# Designing a minibinder against a Streptomyces cellulose-binding protein

The target is a cellulose-binding protein from Streptomyces, possibly a single domain of it.

Target sequence: MSADTYRSYTPSERRQRARAVFGGVRQAVADAETKRYEKTIDRIDAAAEERGARELASMRRQLDTSRDAVAAAKTALRTADRSGRDAAKRSLRTAEDSLRRTERAARKLGL

Starting binder: MSEERREFPRKPLIALMAFLAYLRGEGKDDRDRFDLLVDFLRETFPEITAESAEAIVRIVLRAAR

Backbone model:
């Protein structure tokens, strides 16, 4: 069904989730109830999924902003006179470096 | 083979996670994975009841998502 969901866990959530997994398995081995542990895992996963969606949306906005900055810097370089040309070149390189960093971060999130 | 291990769930959990990774590589869906993992667990550790095996597999599938 919905298989490819990005989940962003905090360190505390990772620890709590691991404890719930092992606790649930221990309960199952003892023929005891496991629903509380299953619910804990589901709650943590839902929170991580919601956080992941916010991170993806933020990354998309960062990509758009970085791409716009490069386009603006290219235009500024094309229209610069002699006295402004070196500053425009530096601004373009800075914008391009920022875009490359943002693209690298986006690839880590599957974008 | 070291089958005298008393510390369930360590060995069965590792075995289940390895088999799940294999099944995902084969393109099995979650419906088929559940049944195959339960059968695998019960064949490997025959003392496990059906109810316990199913509960363990439910938790393993959650852990792996």
């Amino acid at each position: 069904m919905s298989a490819d969901t990005y989940r962003s866990y905090t360190p505390s959530e990772r620890r709590q989730r691991a404890r719930a997994v092992f606790g649930g398995v221990r309960q199952a081995v003892a023929d005891a109830e496991t629903k509380r542990y299953e619910k804990t895992i589901d709650r943590i996963d839902a929170a991580a999924e919601e956080r992941g969606a916010r991170e993806l949306a933020s990354m998309r906005r960062q990509l758009d902003t970085s791409r716009d900055a490069v386009a603006a810097a290219k235009t500024a370089l094309r229209t610069a006179d002699r006295s402004g040309r070196d500053a425009a070149k530096r601004s373009l390189r800075t914008a391009e470096d920022s875009l490359r960093r943002t693209e690298r971060a986006a690839r880590k999130l599957g974008l | 083979m070291s089958e005298e291990r008393r510390e369930f769930p360590r060995k069965p959990l590792i075995a289940l996670m390895a088999f799940l990774a294999y099944l995902r590589g084969e393109g099995k869906d979650d419906r088929d994975r559940f049944d195959l993992l339960v059968d695998f667990l019960r064949e490997t550790f025959p003392e496990i009841t059906a109810e316990s095996a199913e509960a363990i597999v439910r938790i393993v599938l959650r852990a792996a998502r």

Every structure and every effect on binding described here comes from computational prediction, not from laboratory measurement.

## Helix 1 and the start of helix 3

With R5Q, in the binder's helix 1, predicted binding goes up. Neither arginine nor glutamine holds a steady contact with the target, so the contacts do not explain the gain. One possibility is that shedding a positive charge helps near an arginine-rich target. This variant becomes the working design.

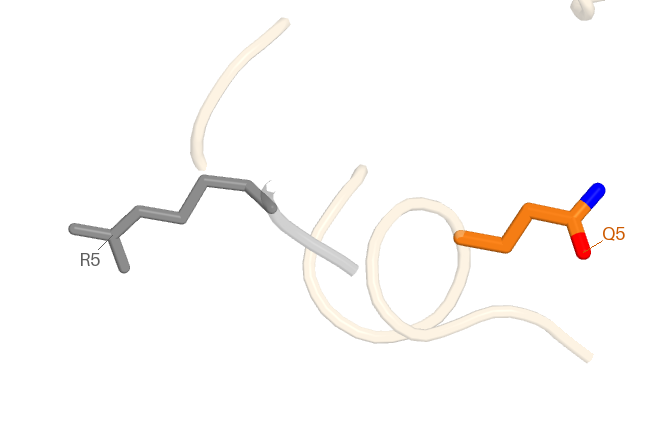
R5Q, with the old binder laid onto the new pose and no target residue near enough to draw; close-ups show old side chains in gray, new ones in orange and target residues in blue. These views use one predicted model apiece and draw its polar contacts as dashes; a bond that most other predictions lack is treated as absent in the text.

Against the target, the P9A and A63Q variant is predicted to perform far worse than the working design, and it has no reliable placement. Binder P9 had rested against target V25 and R26. A63, in helix 3, had touched target V21 and hydrogen-bonded through its backbone to R17. Glutamine may be too large or polar there, but either mutation could be responsible, and both are dropped.

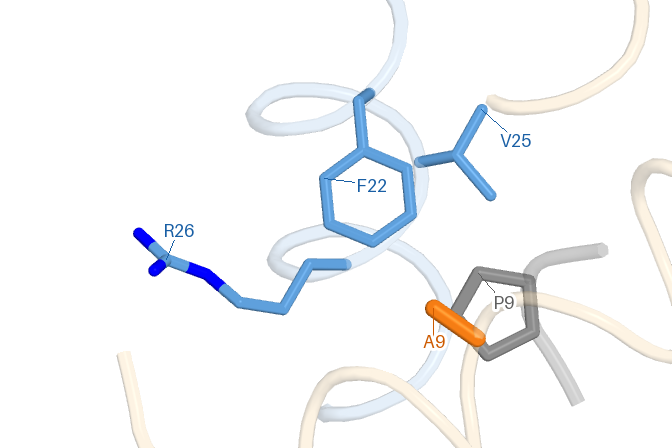
P9A beside target F22, V25 and R26.

With S52R in place, the binder is predicted to underperform the working design badly, with no convincing bound arrangement. In helix 3, S52 hydrogen-bonds to target D31 and to the backbone of target A28. Arginine might seem a natural partner for aspartate, but a serine that reaches the target's backbone probably occupies too tight a space for it. S52 stays.

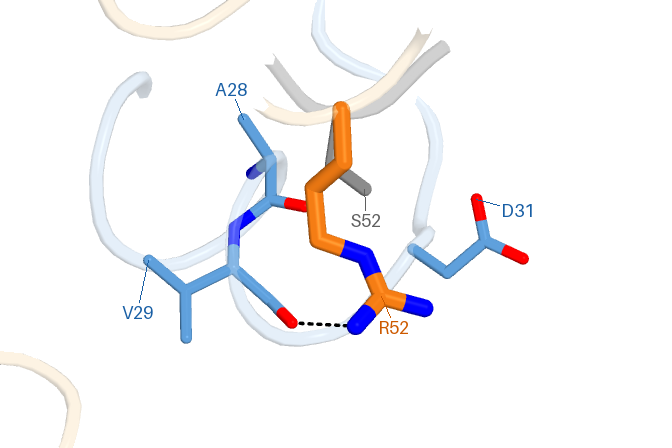
S52R with target A28, V29 and D31.

## The binder's C-terminal end and the target's acidic patch

For variant R65Y, predicted affinity is far lower than that of the working design, and the docking becomes uncertain. The binder's terminal R65 forms salt bridges with target D42 and D45, although it also lies near the like charges of R7 and R17. Tyrosine removes both attraction and repulsion, and the result suggests that the attraction matters more. The mutation is discarded.

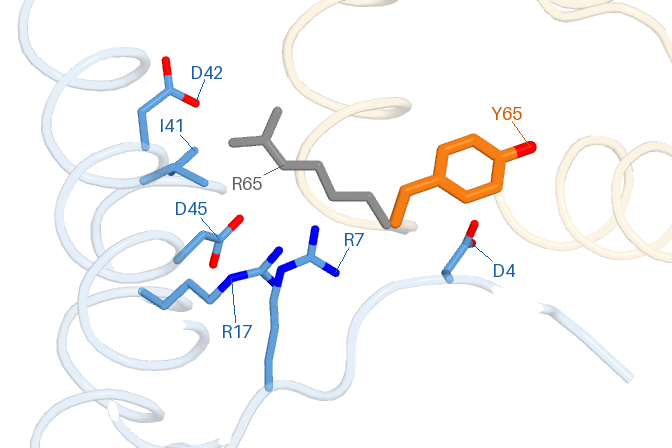
R65Y laid onto the earlier design's pose, with target D4, R7, R17, I41, D42 and D45.

Together, I59M and R62F produce much looser predicted binding and leave the binder's position unresolved. Both lie in helix 3. I59 nestles among target V21, G24, V25 and T34. R62 lies against target E38, I41 and D42, forms salt bridges with the two acids and hydrogen-bonds through its backbone to R17. Phenylalanine cannot pair with acids, and methionine changes the shape of the nonpolar contact. Either could be costly, and neither is kept.

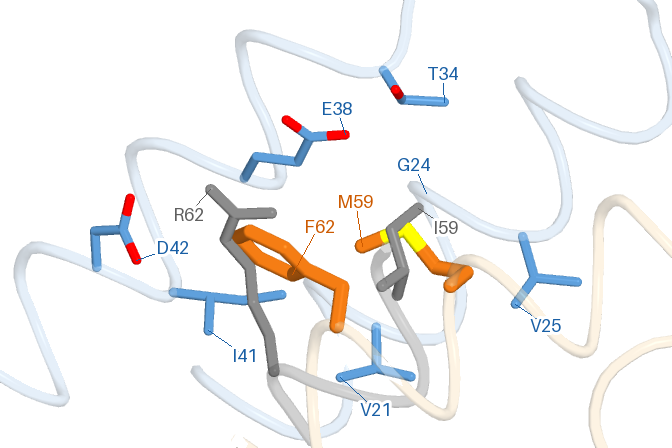
I59M and R62F with target V21, G24, V25, T34, E38, I41 and D42.

Under Q5E, back in helix 1, predicted binding stays about where it is. Glutamine has no steady partner, and glutamate only grazes target R26. Position 5 seems too peripheral for a negative charge to add much, so the working design keeps Q5.

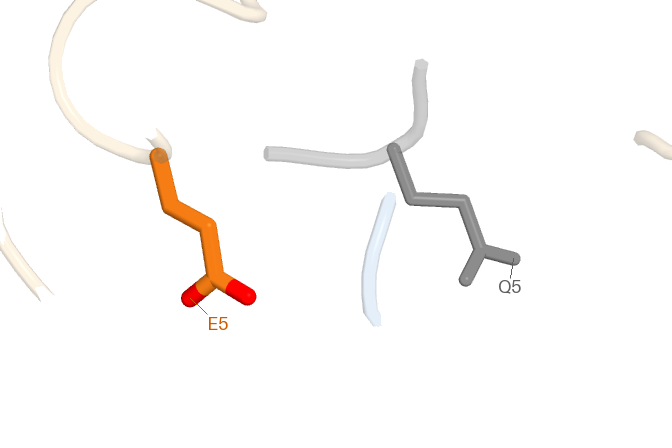
Q5E, with the old binder laid onto the new pose and no target residue close enough to draw.

The I56M and R62V variant performs far worse than the working design in the prediction, which finds no dependable complex. Binder I56 had leaned on target A28 from helix 3. At position 62, valine has neither the reach nor the charge to engage target E38 and D42. Lost salt bridges would account for both variants that replace R62, though each carries a second mutation. I56 and R62 remain.

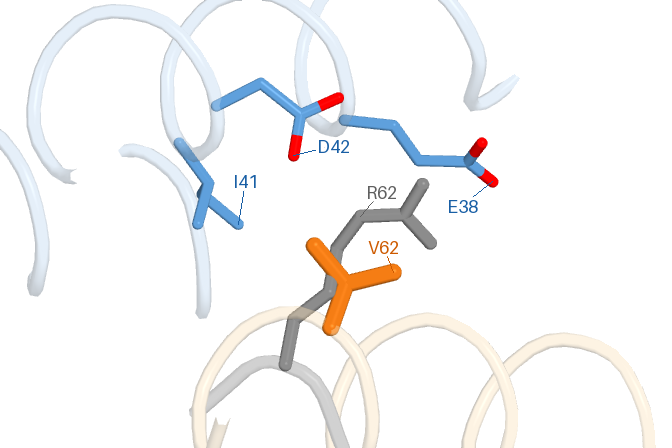
R62V facing target E38, I41 and D42.

Carrying L13E and R58K, the binder is expected to fall far short of the working design, and it cannot be placed with confidence. L13E puts a charge where helix 1 meets the aromatic ring of target F22. R58K keeps the charge that pairs helix 3 with target E38 but changes its reach and geometry. Chemistry makes the glutamate the likelier culprit, although the pair cannot separate them. Both are dropped.

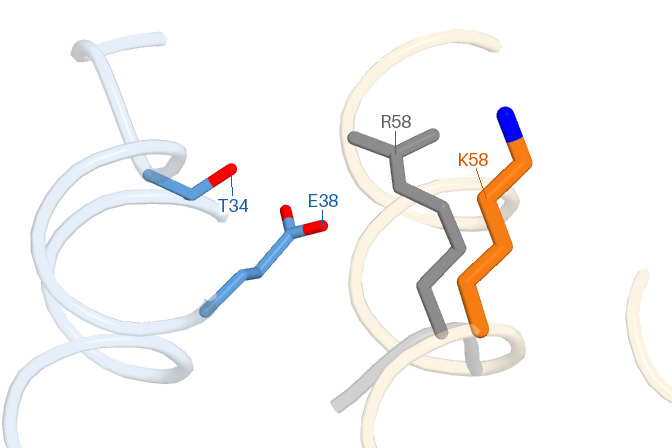
R58K laid onto the earlier design's pose, with target T34 and E38.

## The nonpolar face from target V21 to T34

Variant F8Y with I59A has far lower predicted affinity than the working design and no well-defined binding mode. Binder F8, in helix 1, had touched target V29, and tyrosine adds a polar hydroxyl to that ring. Alanine at 59 removes most of the side chain that covered target V21, G24, V25 and T34. A resulting gap is a plausible cause, though F8Y may contribute. Neither is retained.

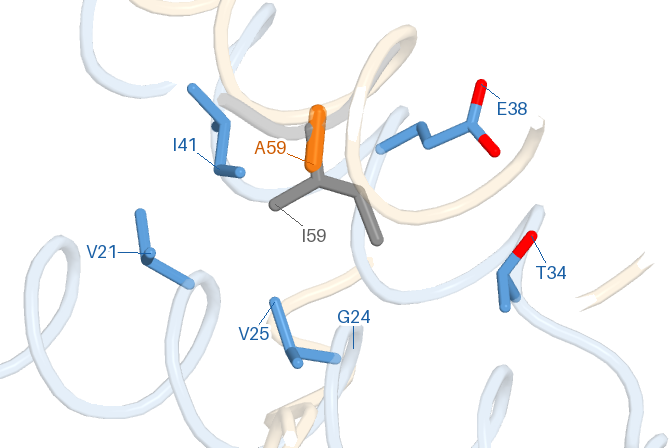
I59A laid onto the earlier design's pose, with target V21, G24, V25, T34, E38 and I41.

A63Y in the binder produces looser predicted binding than the working design. Tyrosine keeps the backbone hydrogen bond to target R17 and the contact with V21, and it also lies against R17. However, binder I59 loses touch with target V25. The larger residue may nudge helix 3 out of its best seat, so an added contact need not be a net gain. A63 stays.

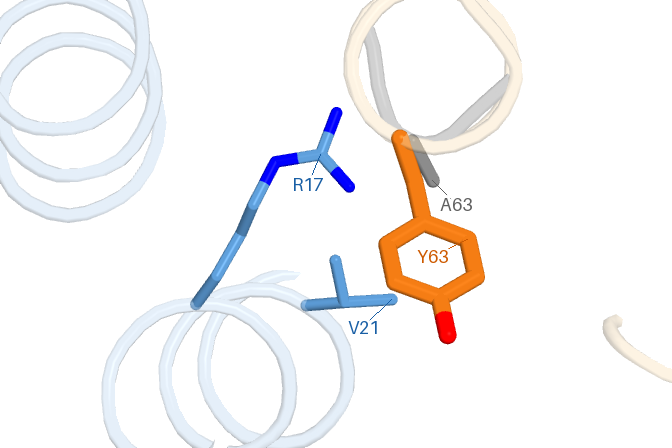
A63Y against target R17 and V21.

When P9A is combined with R10M, predicted binding rises. In helix 1, A9 keeps proline's contact with target R26 but gives up V25, as does binder I59. R10 had no steady partner, whereas M10 settles against target F22. Methionine's flexible, nonpolar side chain suits an aromatic ring and may supply the gain, but it is not tested alone. Because P9A is tolerated here, A63Q becomes the likelier cause of the earlier loss. P9A and R10M both join the working design.

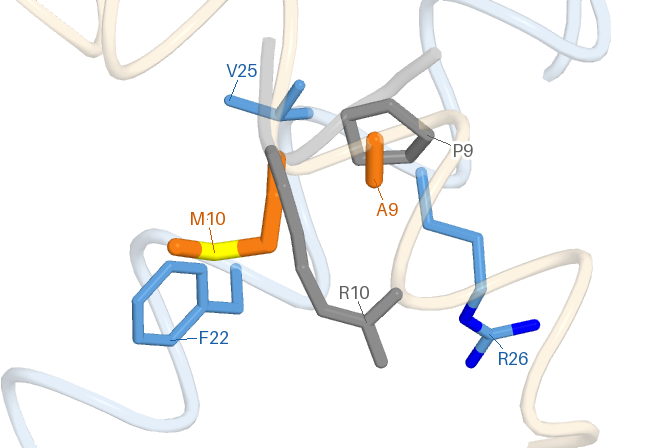
P9A and R10M with target F22, V25 and R26.

Against the target, the I59V variant is modelled as far worse than the working design, with no trustworthy placement. Isoleucine contacts target V21, G24 and T34, and valine is only one carbon smaller. This single mutation shows how sensitive the position is. Target G24 has no side chain, so it probably leaves a hollow that isoleucine fills closely, a reading consistent with the methionine and alanine variants. I59 is kept.

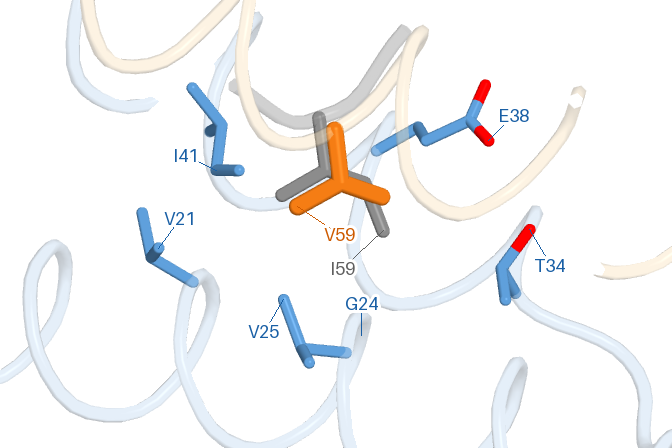
I59V among target V21, G24, V25, T34, E38 and I41.

With A55I in helix 3, the binder is predicted to underperform the working design. Alanine touches target T34, and isoleucine reaches A28 as well. Elsewhere, binder I59 loses T34, R62 no longer lies against target E38, and R65 loses its salt bridge to D42. Isoleucine branches close to the backbone and may displace the helix at its neighbours' expense. The mutation is set aside.

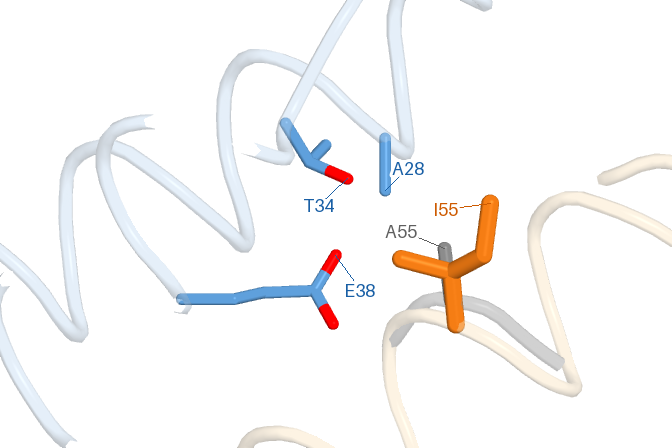
A55I with target A28, T34 and E38.

For the variant with F8L and L16G, both in helix 1, predicted affinity is higher than for the working design. L8 only brushes target V29, where phenylalanine made a firmer contact, and position 16 has no steady target contact before or after. The gains appear elsewhere: binder L13 and I59 both meet target V25, and R65 is no longer held close to the like charge of target R17. Smaller side chains may let the helices settle differently, even though glycine usually destabilizes a helix. Neither mutation can be credited alone, and both enter the working design.

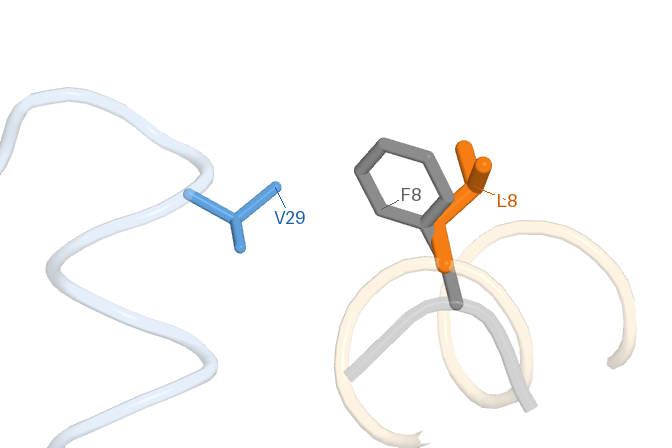
F8L beside target V29.

## Around the rim of the interface

A63R and R65M together produce far looser predicted binding, with no credible docked arrangement. A63R puts a long, positive side chain beside target V21 and the positive R17, so crowding and repulsion are both plausible. Binder R65 now makes only glancing contact with target R7, R17 and D45, which makes position 63 the stronger suspect without clearing R65M. Both are dropped.

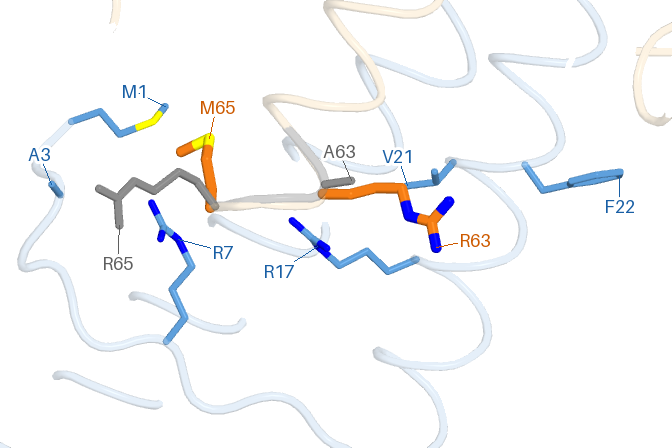
R65M and A63R laid onto the earlier design's pose, with target M1, A3, R7, R17, V21 and F22.

With M10E and I56V, predicted binding holds roughly steady. E10 only skims target F22. V56 lightly touches target V25, A28 and V29, where isoleucine had sat firmly against the first two, and binder A55 shifts from target T34 to A28. The contacts do not explain why these weaker fits cost so little, but the result cautions against treating M10 as essential. The working design is unchanged.

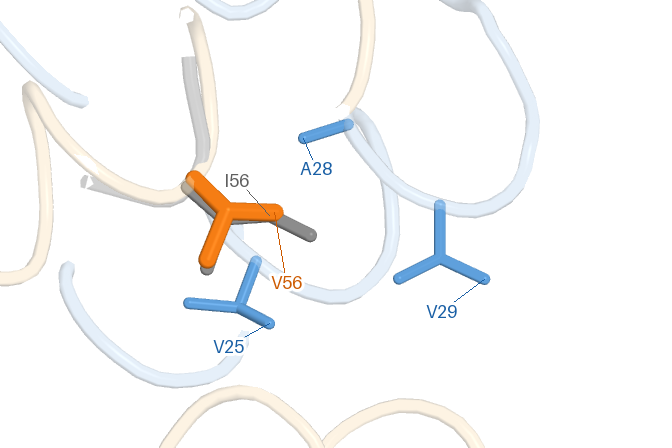
I56V near target V25, A28 and V29.

The T49R and R58N variant is predicted to perform on par with the working design. In the loop before helix 3, R49 turns threonine's faint contact with target D31 into a salt bridge. N58 gives up the salt bridge to target E38 and hardly reaches that residue, while binder I59 loses target T34. The gain and losses may offset each other. Neither mutation is adopted.

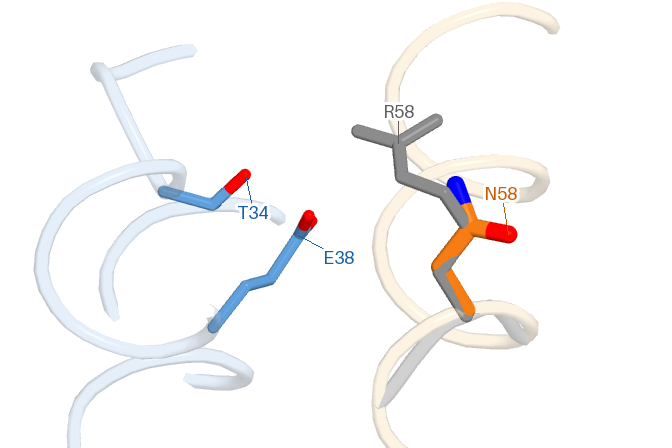
R58N with target T34 and E38.

With R6T and A55L in place, the binder roughly matches the working design in predicted binding. Position 6, in helix 1, swaps a marginal contact with target F22 for one with R26. L55 adds target A28 to alanine's contact with T34, but binder S52 loses its hydrogen bond to D31, I56 loses V25, and R58 loses its salt bridge to E38. As with isoleucine, bulk at 55 seems to buy a local contact by disturbing others. Leucine branches farther from the backbone and may fit more easily, though the rest of the binder also differs. The working design stands.

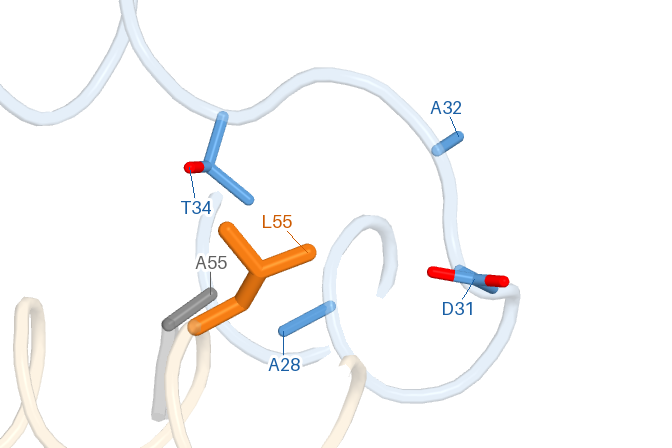
A55L with target A28, D31, A32 and T34.

## What this target wants from a binder

The best design overall carries R5Q, F8L, P9A, R10M and L16G, all in helix 1. It is predicted to bind far better than the starting binder, with a confidently modelled interface.

Final sequence: MSEEQRELAMKPLIAGMAFLAYLRGEGKDDRDRFDLLVDFLRETFPEITAESAEAIVRIVLRAAR

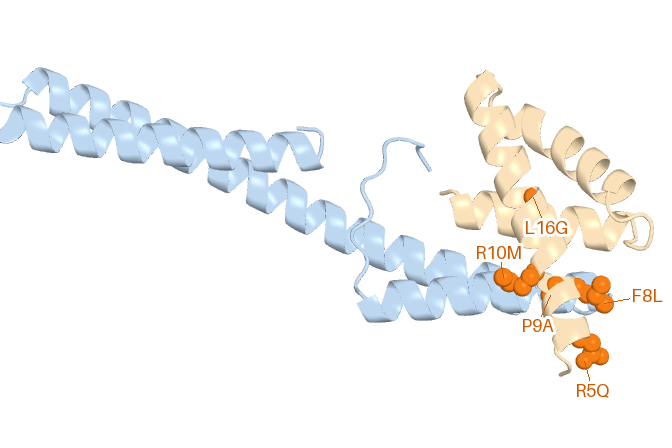
The final complex, with the target in pale blue, the binder in pale orange and side chains that differ from the start as orange spheres.

The predictions favor a closely fitted helix 3 along the target's nonpolar face. Binder position 59 needs isoleucine over target V21, G24, V25 and T34, and even valine is a poor substitute. Small residues are favored around it: serine at 52 to hydrogen-bond with target D31 and the A28 backbone, and alanine at 63 beside V21 and R17. Extra bulk at 55 brings no predicted benefit, while 56 appears to accept isoleucine or valine against target V25 and A28.

At the acidic patch, the predictions favor arginine at binder position 62, paired with target E38 and D42, although that evidence comes from double mutants. R65 is also worth keeping, even though its contacts fade in later designs. The salt bridge from R58 to target E38 looks more negotiable, at least when R49 pairs with D31.

Helix 1 offers the most room for change. In the best model, binder M1, A9 and M10 cover target F22, with M1 and A9 also meeting R26, and L13 rests against V21 and V25. The predictions favor mostly nonpolar side chains here and give no reason to keep arginine at 5 or 10. They argue against reshaping I59, enlarging S52 or A63, removing the charge of R62, and probably introducing a charge at L13.